# Editing a nanobody against a Thermoactinomyces DUF302 protein

The surface our nanobody covers is a patch of β-strand and neighboring helix, with both ends of the target chain nearby. It belongs to a DUF302 domain-containing protein from Thermoactinomyces. Every structure and binding outcome here is a prediction, with no measured affinity behind it.

Here is the target: MYSYVVDVKGASTEQVLKRLEEKIAEHKFRLLWKYDISTKLFEQGIRFNQPYYILELSHADLTKQLLTEHPDCGFLLPAKCMVYWDQEKNTVRLGVLRLSELAKEVESERVKRIAGQLEKRLVEMVNQCTGEEMAS

And here is the starting nanobody: QVQLQESGGGLVQAGGSLRLSCAASGSISSEYYYTWYRQAPGKQREWVATMYSEGVTYYASSVEGRFTLSRDNAKNTVYLQMNSLKPEDTAVYYCNLQQGGRDYWGQGTQVTVSS

Structure prediction before any mutation:
Amino acid sequence: MYSYVVDVKGASTEQVLKRLEEKIAEHKFRLLWKYDISTKLFEQGIRFNQPYYILELSHADLTKQLLTEHPDCGFLLPAKCMVYWDQEKNTVRLGVLRLSELAKEVESERVKRIAGQLEKRLVEMVNQCTGEEMAS
Amino acid sequence: QVQLQESGGGLVQAGGSLRLSCAASGSISSEYYYTWYRQAPGKQREWVATMYSEGVTYYASSVEGRFTLSRDNAKNTVYLQMNSLKPEDTAVYYCNLQQGGRDYWGQGTQVTVSS
């Protein structure tokens, strides 16, 4: 699977974004860009009536390691997260792109290991945003 | 379409071991992931570990080195081997399966670690 996605129940998209931005800093990522899809499409005259955000993240050390090992790995970067409202499930969806899946295309075991390390950090970060109490 | 059943919980002394099982019934996709979560009373749900269909595993830093995921494909069952258990591992443990954009949850199994 190319993505890791979790449902966050009992929260708004804005609340999940706030949690994610806090966890980004705690996990030593840098938020490079936040792309508000519905707003940007509206600016172009296209209606898209649901909250949808794409975030681009950098981890400086792992970025250096990837590009030093294989410069064309720039196509795998920056790391991406998404946060959107799923109307059918009535829940916020929070996810990351699986860099280890994309790295299968690269003929380098070192690149695959570094991509896996970056993915591990992203997965842990995302799961820390899902701290809602479960009903018994 | 899919039903999950956790088992293997119980009471154990600190330093002990337990193996949790998550048995799936129904149609399992070729692409999926299993996730173990845990939740102590009055606390937020905590991610424990994830296993992808191709066998890649990830662990929360709090359990890495002590907990191990494994799988028996013939039985459609995922195992969480929990070693060196601590009182702070006490929680209800839940299995989650994600496939085809859908989540499936088990009912949970209680793990209690006494000091």
């Amino acid at each position: 699977m190319y993505s890791y996605v979790v449902d966050v129940k009992g929260a708004s998209t804005e609340q999940v974004l706030k949690r994610l931005e806090e966890k980004i800093a705690e996990h030593k990522f840098r938020l490079l860009w936040k792309y508000d899809i519905s707003t940007k499409l509206f600016e172009q005259g296209i209606r898209f009536n649901q909250p949808y955000y794409i975030l681009e993240l950098s981890h400086a050390d792992l970025t250096k390691q990837l590009l030093t090992e294989h410069p064309d790995c720039g196509f795998l970067l920056p790391a991406k997260c998404m946060v959107y409202w799923d109307q059918e499930k009535n829940t916020v969806r929070l996810g990351v792109l699986r860099l280890s899946e994309l790295a299968k295309e690269v003929e380098s075991e070192r690149v695959k290991r570094i991509a896996g390390q970056l993915e591990k950090r992203l997965v842990e970060m995302v799961n820390q945003c899902t701290g809602e109490e479960m009903a018994s | 379409q899919v039903q999950l059943q956790e088992s293997g919980g119980g009471l154990v002394q600190a330093g002990g071991s337990l193996r949790l099982s998550c048995a799936a019934s129904g149609s399992i996709s070729s692409e999926y992931y299993y996730t173990w979560y845990r939740q102590a009373p009055g606390k937020q749900r905590e991610w424990v570990a994830t296993m992808y269909s191709e066998g890649v595993t990830y662990y929360a830093s709090s359990v890495e080195g002590r907990f191990t995921l494994s799988r028996d494909n013939a039985k459609n069952t995922v195992y969480l081997q929990m070693n060196s258990l601590k009182p702070e591992d006490t929680a209800v443990y839940y299995c989650n399966l994600q496939q085809g954009g859908r989540d499936y949850w088990g009912q949970g199994t209680q793990v209690t670690v006494s000091s």

We number each chain sequentially, without an antibody scheme. At the outset, the binder's Tyr33, Thr50 and Tyr52 gather around target Tyr4, while its Trp47, Tyr58, Ser61 and Glu64 meet the helix. Each step edits the best design so far, which we call the template, and is compared with it.

## Lysine in place of Gln98

We begin in CDR3 with lysine in place of Gln98, and predicted affinity falls. The glutamine only grazes target Val5. The lysine variant cannot be placed reliably on the target, so we have no new contacts to explain the loss.

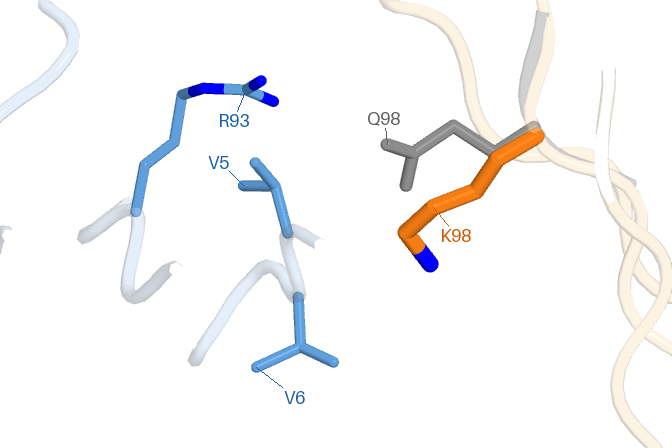
Lysine in place of Gln98 near target Val5, Val6 and Arg93, with the old side chain gray, the new one orange and the target's residues blue. Here and below, any dashes link polar atoms that lie close in one sampled model; the text follows the consensus of the predictions, so the two can differ.

## Glutamine in place of Tyr52, arginine in place of Tyr58, methionine in place of Gln98

Glutamine in place of Tyr52, arginine in place of Tyr58 and methionine in place of Gln98 are together strongly disfavored by the calculation. Both tyrosines sit in CDR2. Tyr52 rests against target Tyr4 and Arg98, while Tyr58 lies along target Glu119 and Lys120 and hydrogen-bonds to the glutamate. Losing both rings plausibly hurts, but the modelled complex is uncertain and we cannot divide the blame.

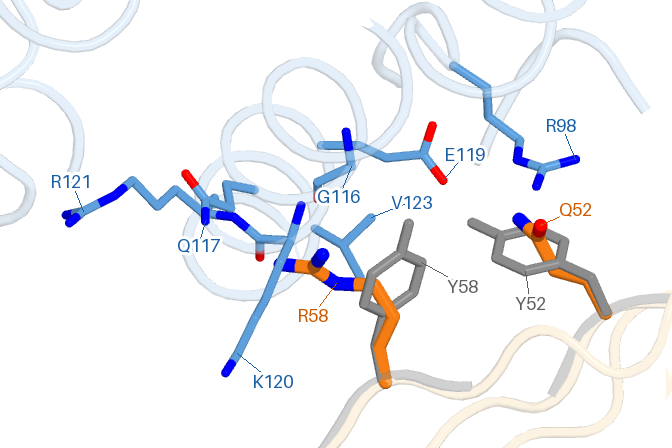
Arginine in place of Tyr58 and glutamine in place of Tyr52, laid onto the earlier design's pose near target Arg98, Glu119 and Lys120.

## Serine in place of Gln98

With serine in place of Gln98, the nanobody is predicted to bind more weakly. No trustworthy pose emerges, and glutamine's faint contact with target Val5 explains little. The starting design remains our template.

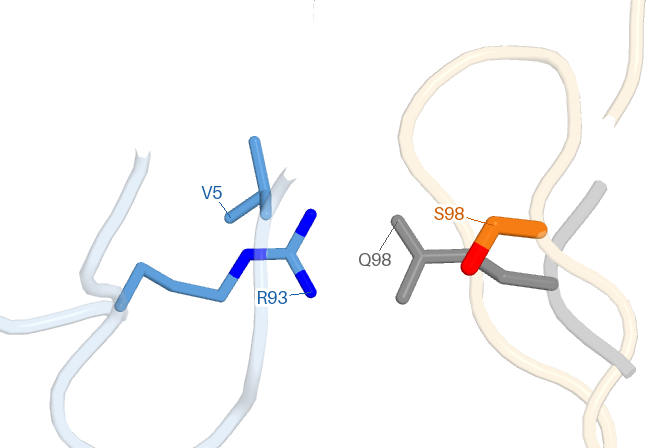
Serine in place of Gln98, with target Val5 and Arg93.

## Tyrosine in place of Gly101

Tyrosine in place of Gly101, also in CDR3, leaves predicted affinity about the same. Glycine's backbone hydrogen bond to target Lys89 gives way to bonds with target Tyr84 and Asp86 and packing against Arg93. Elsewhere, binder Tyr37 bonds to target Asn127 and binder Asp103 pairs with Lys89, while binder Ser61 loses its backbone bond to target Glu124. All this rearrangement brings no net gain, and glycine stays.

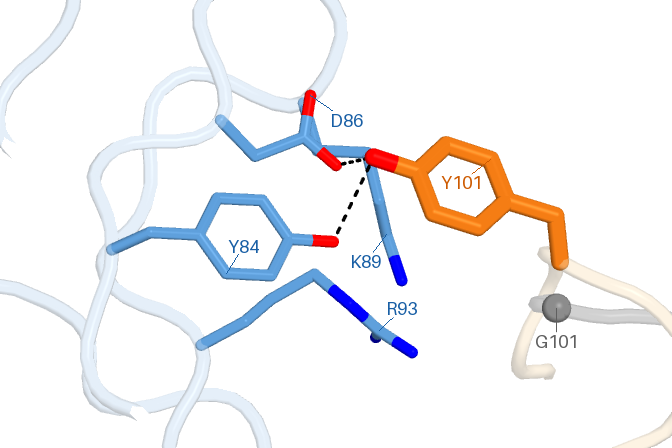
Tyrosine in place of Gly101, among target Tyr84, Asp86, Lys89 and Arg93.

## Asparagine in place of Tyr32, leucine in place of Tyr52, lysine in place of Gln98

This step edits each CDR: asparagine in place of Tyr32, leucine in place of Tyr52 and lysine in place of Gln98. Predicted affinity rises, and all three enter the template.

Asn32 brushes target Met1, where tyrosine had no steady partner. Leu52 keeps the contacts with target Tyr4 and Arg98 and adds Met1, a natural neighbor for a hydrophobic side chain. Lys98 trades glutamine's light touch on target Val5 for a salt bridge with Glu133. Binder Tyr33 and Glu54 also gain hydrogen bonds to the target backbone, at Ser3 and Met1 respectively. Remember that this lysine alone is disfavored, so its companions seem either to outweigh it or to change its setting.

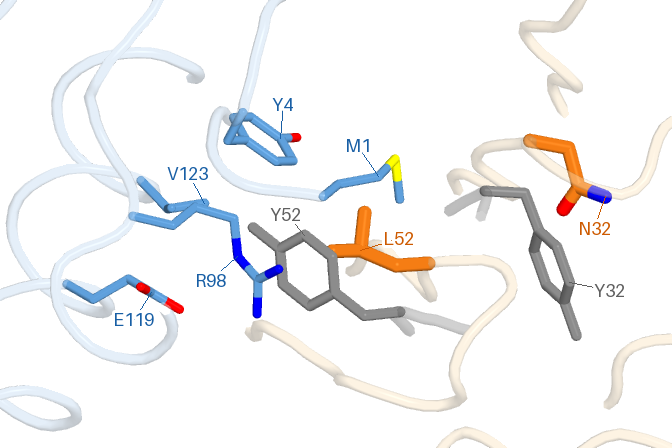
Leucine in place of Tyr52 and asparagine in place of Tyr32, with target Met1, Tyr4 and Arg98.

## Lysine in place of Glu31

The calculation is indifferent to lysine in place of Glu31, in CDR1. Glutamate leans on target Met1, whereas lysine hardly reaches it, and binder Gln44 picks up a contact with target Glu132. Neither side chain at position 31 forms a salt bridge with the target, which may be why reversing the charge matters so little. We keep glutamate.

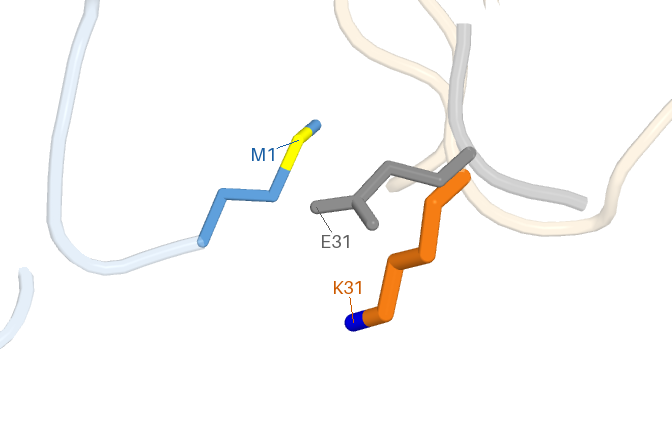
Lysine in place of Glu31, beside target Met1.

## Leucine in place of Tyr33

Leucine in place of Tyr33, in the same loop, makes little difference to predicted affinity. Tyrosine contacts target Met1 and Tyr4 and bonds to the backbone of Ser3 and Val5; leucine merely skims Tyr4. Binder Glu54 also loses its bond to Met1. New framework contacts may compensate, as binder Gln44, Arg45 and Trp47 meet target Glu132, Met134 and Val123 respectively. The template retains tyrosine.

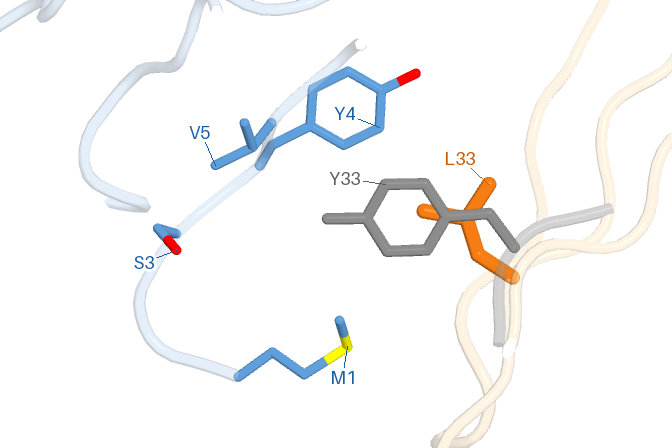
Leucine in place of Tyr33, with target Met1, Ser3, Tyr4 and Val5.

## Serine in place of Tyr58

Put serine in place of Tyr58, and predicted affinity falls steeply. In the template, this CDR2 ring nestles among target Tyr4, Glu119, Lys120 and Val123, with hydrogen bonds to target Arg98 and Glu119. Serine offers a hydroxyl too, but probably lacks the reach and bulk for that job. The variant has no dependable pose, and we leave it behind.

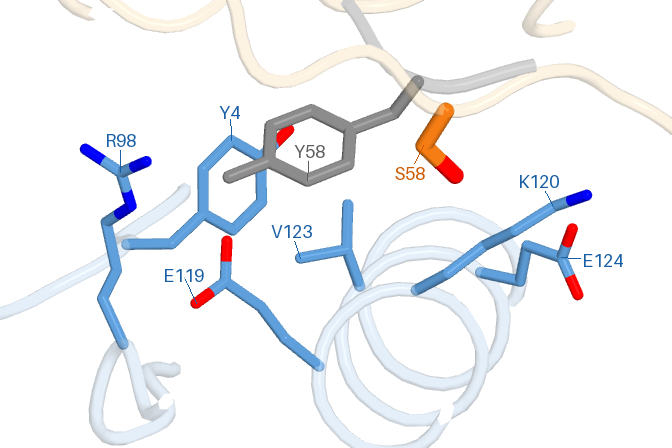
Serine in place of Tyr58, among target Tyr4, Arg98, Glu119, Lys120 and Val123.

## Isoleucine in place of Glu54

With isoleucine in place of Glu54, in CDR2, predicted affinity holds level. Glutamate bonds to the backbone of target Met1 and forms a salt bridge with target Arg98, but sits near the like charge of Glu101. Isoleucine drops attraction and repulsion alike, and simply rests against Met1. Meanwhile, binder Lys98 pairs with target Asp7, binder Gln44 meets target Glu132, and binder Tyr33 loses its bond to target Ser3. These changes may cancel, and the template stands.

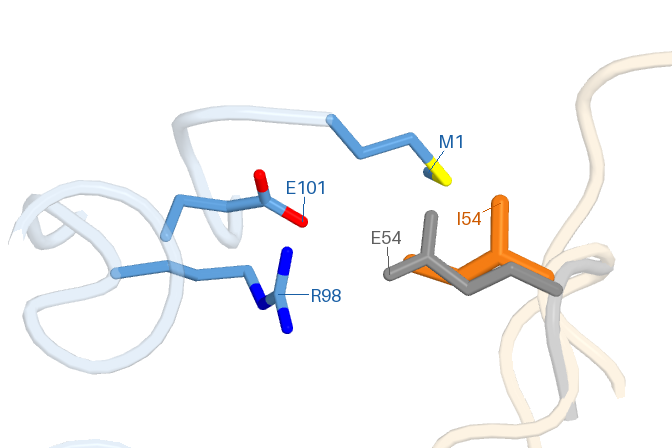
Isoleucine in place of Glu54, with target Met1, Arg98 and Glu101.

## Tyrosine in place of Asn32

Tyrosine in place of Asn32 restores the original CDR1 residue, and the design is predicted to bind more tightly. It becomes the template. Either residue only grazes target Met1, so local contacts do not explain the gain. Farther away, binder Gln44 and Trp47 add contacts with target Glu132 and Val123, and binder Lys98 forms a salt bridge with target Asp7, though each has also appeared in a neutral step.

Notice that this template differs from our first, disfavored variant only by Leu52. With Lys98 present, then, the calculation prefers leucine there to tyrosine.

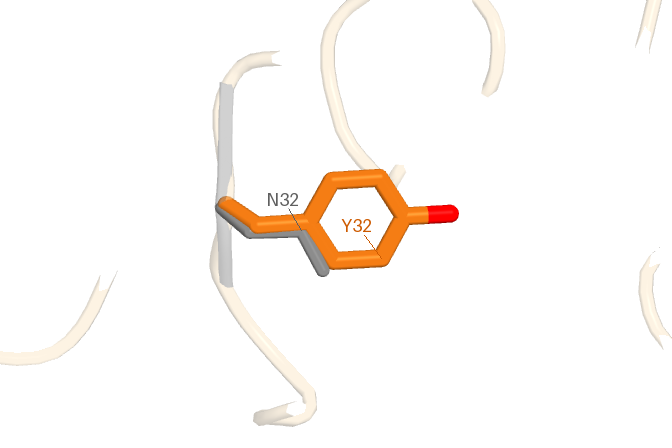
Tyrosine in place of Asn32, with no target residue close enough to be drawn.

## Glutamine in place of Gly101

Glutamine in place of Gly101 is neither favored nor disfavored. The added side chain turns a glancing CDR3 contact with target Lys89 into closer packing. Contact between two flexible, polar side chains may be worth little, and we keep glycine.

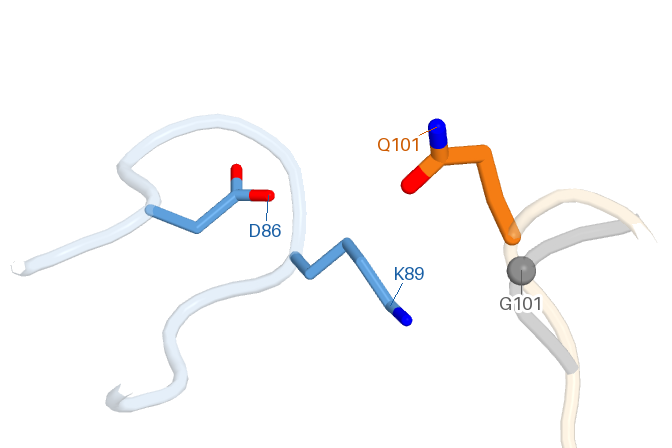
Glutamine in place of Gly101, near target Asp86 and Lys89.

## Lysine in place of Glu31, with Tyr32 restored

Lysine in place of Glu31 returns on the current template, and predicted affinity scarcely moves. Contact with target Met1 loosens as before, and binder Tyr58 slips off target Lys120. Position 31 appears to tolerate either charge, and the edit is not carried forward.

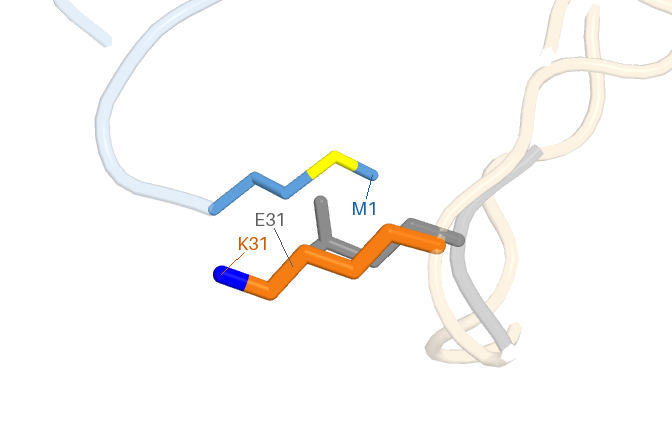
Lysine in place of Glu31, shown with target Met1.

## Tyrosine in place of Glu54

Predicted affinity is lower with tyrosine in place of Glu54. The ring lies against target Met1, giving up glutamate's backbone bond there and its salt bridge with target Arg98. Yet isoleucine gives up the same bonds without penalty, so their loss cannot be the whole story. Perhaps the ring fits less well, or perhaps isoleucine is rescued by contacts gained elsewhere, which this template already has. Glutamate stays.

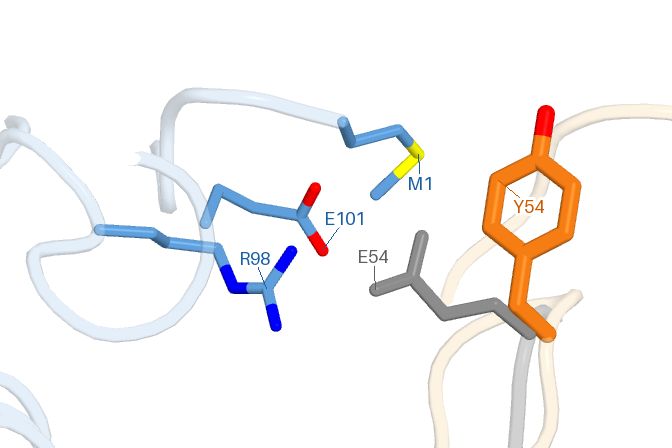
Tyrosine in place of Glu54, beside target Met1, Arg98 and Glu101.

## Lysine in place of Glu31, aspartate in place of Glu54, arginine in place of Lys98

Now we combine lysine in place of Glu31, aspartate in place of Glu54 and arginine in place of Lys98, and the calculation disfavors the set. Position 31 still contacts target Met1. The shorter Asp54 keeps the salt bridge with target Arg98 and remains near Glu101, but loses the bond to Met1. The binder's new arginine touches target Asp7 without lysine's salt bridge.

Since Lys31 alone is neutral, suspicion falls on the other two edits, which we cannot separate. Conserving a charge need not conserve its geometry. None of the three is kept.

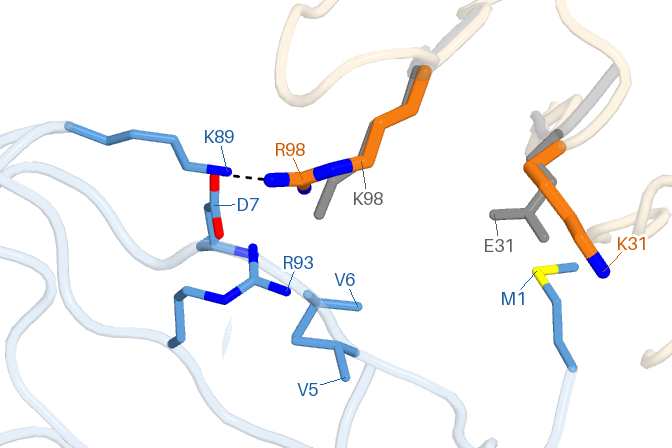
Arginine in place of Lys98 and lysine in place of Glu31, with target Met1, Val5, Asp7 and Arg93.

## Histidine in place of Asp103

With histidine in place of Asp103, in CDR3, predicted affinity is higher. Aspartate holds a negative charge close to target Asp7. Histidine instead hydrogen-bonds to that residue and settles against target Ala135 and Ser136, at the end of the chain. Relief of repulsion and the added contacts probably both contribute. This is our new template.

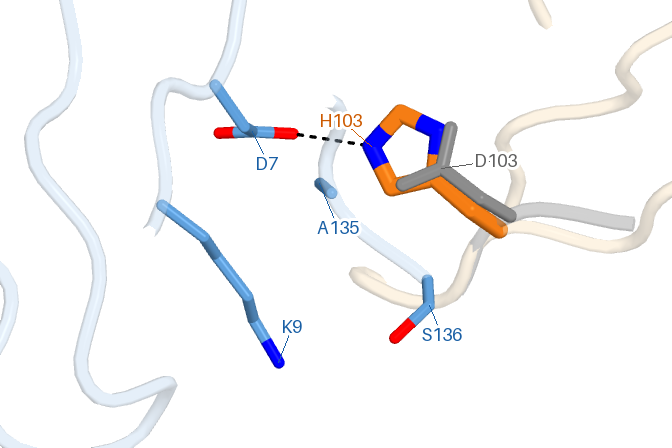
Histidine in place of Asp103, among target Asp7, Lys9, Ala135 and Ser136.

## Leucine in place of Lys98

Leucine in place of Lys98 gives a design predicted to bind more weakly. Lysine bonds to the backbone of target Val5 and forms a salt bridge with Asp7, while leucine only brushes the two. In this setting, those polar interactions appear to outweigh lysine's closeness to the positive target Arg93, and lysine remains.

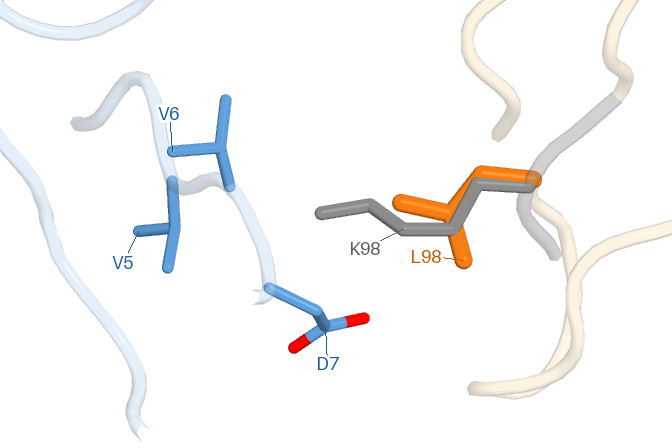
Leucine in place of Lys98, alongside target Val5, Val6 and Asp7.

## Arginine in place of Thr50

Arginine in place of Thr50, in CDR2, is heavily disfavored by the calculation. The small threonine sits against target Tyr4 and hydrogen-bonds to it. A long, charged side chain may simply not fit, although we have no reliable pose to confirm that. The template keeps threonine.

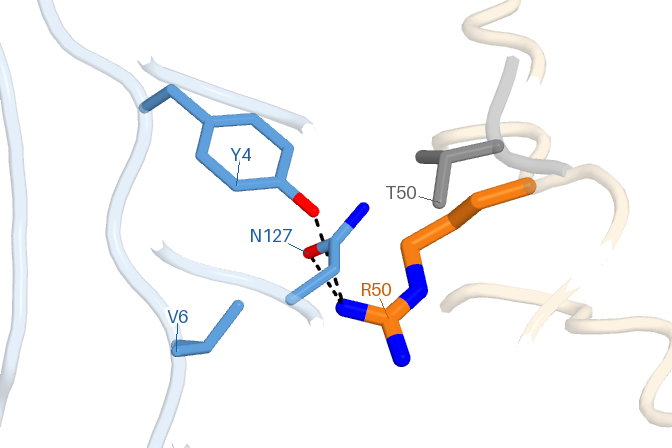
Arginine in place of Thr50, with target Tyr4, Val6 and Asn127.

## The edits carried forward

The best design overall has leucine in place of Tyr52, lysine in place of Gln98 and histidine in place of Asp103. It is predicted to bind far more tightly than the start, and its interface is modelled with confidence.

Here is its sequence: QVQLQESGGGLVQAGGSLRLSCAASGSISSEYYYTWYRQAPGKQREWVATMLSEGVTYYASSVEGRFTLSRDNAKNTVYLQMNSLKPEDTAVYYCNLKQGGRHYWGQGTQVTVSS

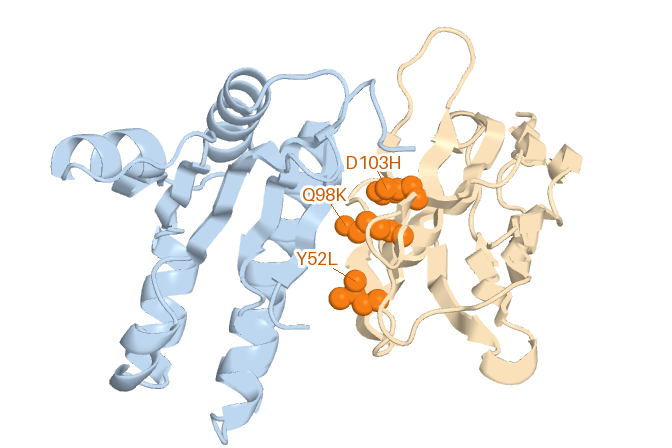
The whole final complex, with the target pale blue, the binder pale orange and the side chains that differ from the start as orange spheres.

So what does this target want? Around its Tyr4, the predictions favor a binder with a small, hydrogen-bonding threonine at 50, a hydrophobic leucine at 52, and a tyrosine at 58 that supplies both packing and polar bonds. Near target Asp7, they favor hydrogen-bond donors: histidine at 103, and lysine at 98 provided Leu52 accompanies it.

The framework completes the modelled interface. Binder Trp47, Ser61 and Glu64 hold the target helix, while binder Tyr37, Gln44, Arg45 and Trp105 meet the target's tail around Glu132 and Met134. Binder positions 31, 33 and 101 tolerate the single edits tried, without gaining from them.

The predictions favor keeping tyrosine over asparagine at 32, and accept glutamate or isoleucine at 54 but disfavor tyrosine there. They argue against an acid at 103 and against leucine at 98. Above all, they argue against cutting Tyr58 down to serine or putting a long, charged arginine where Thr50 sits.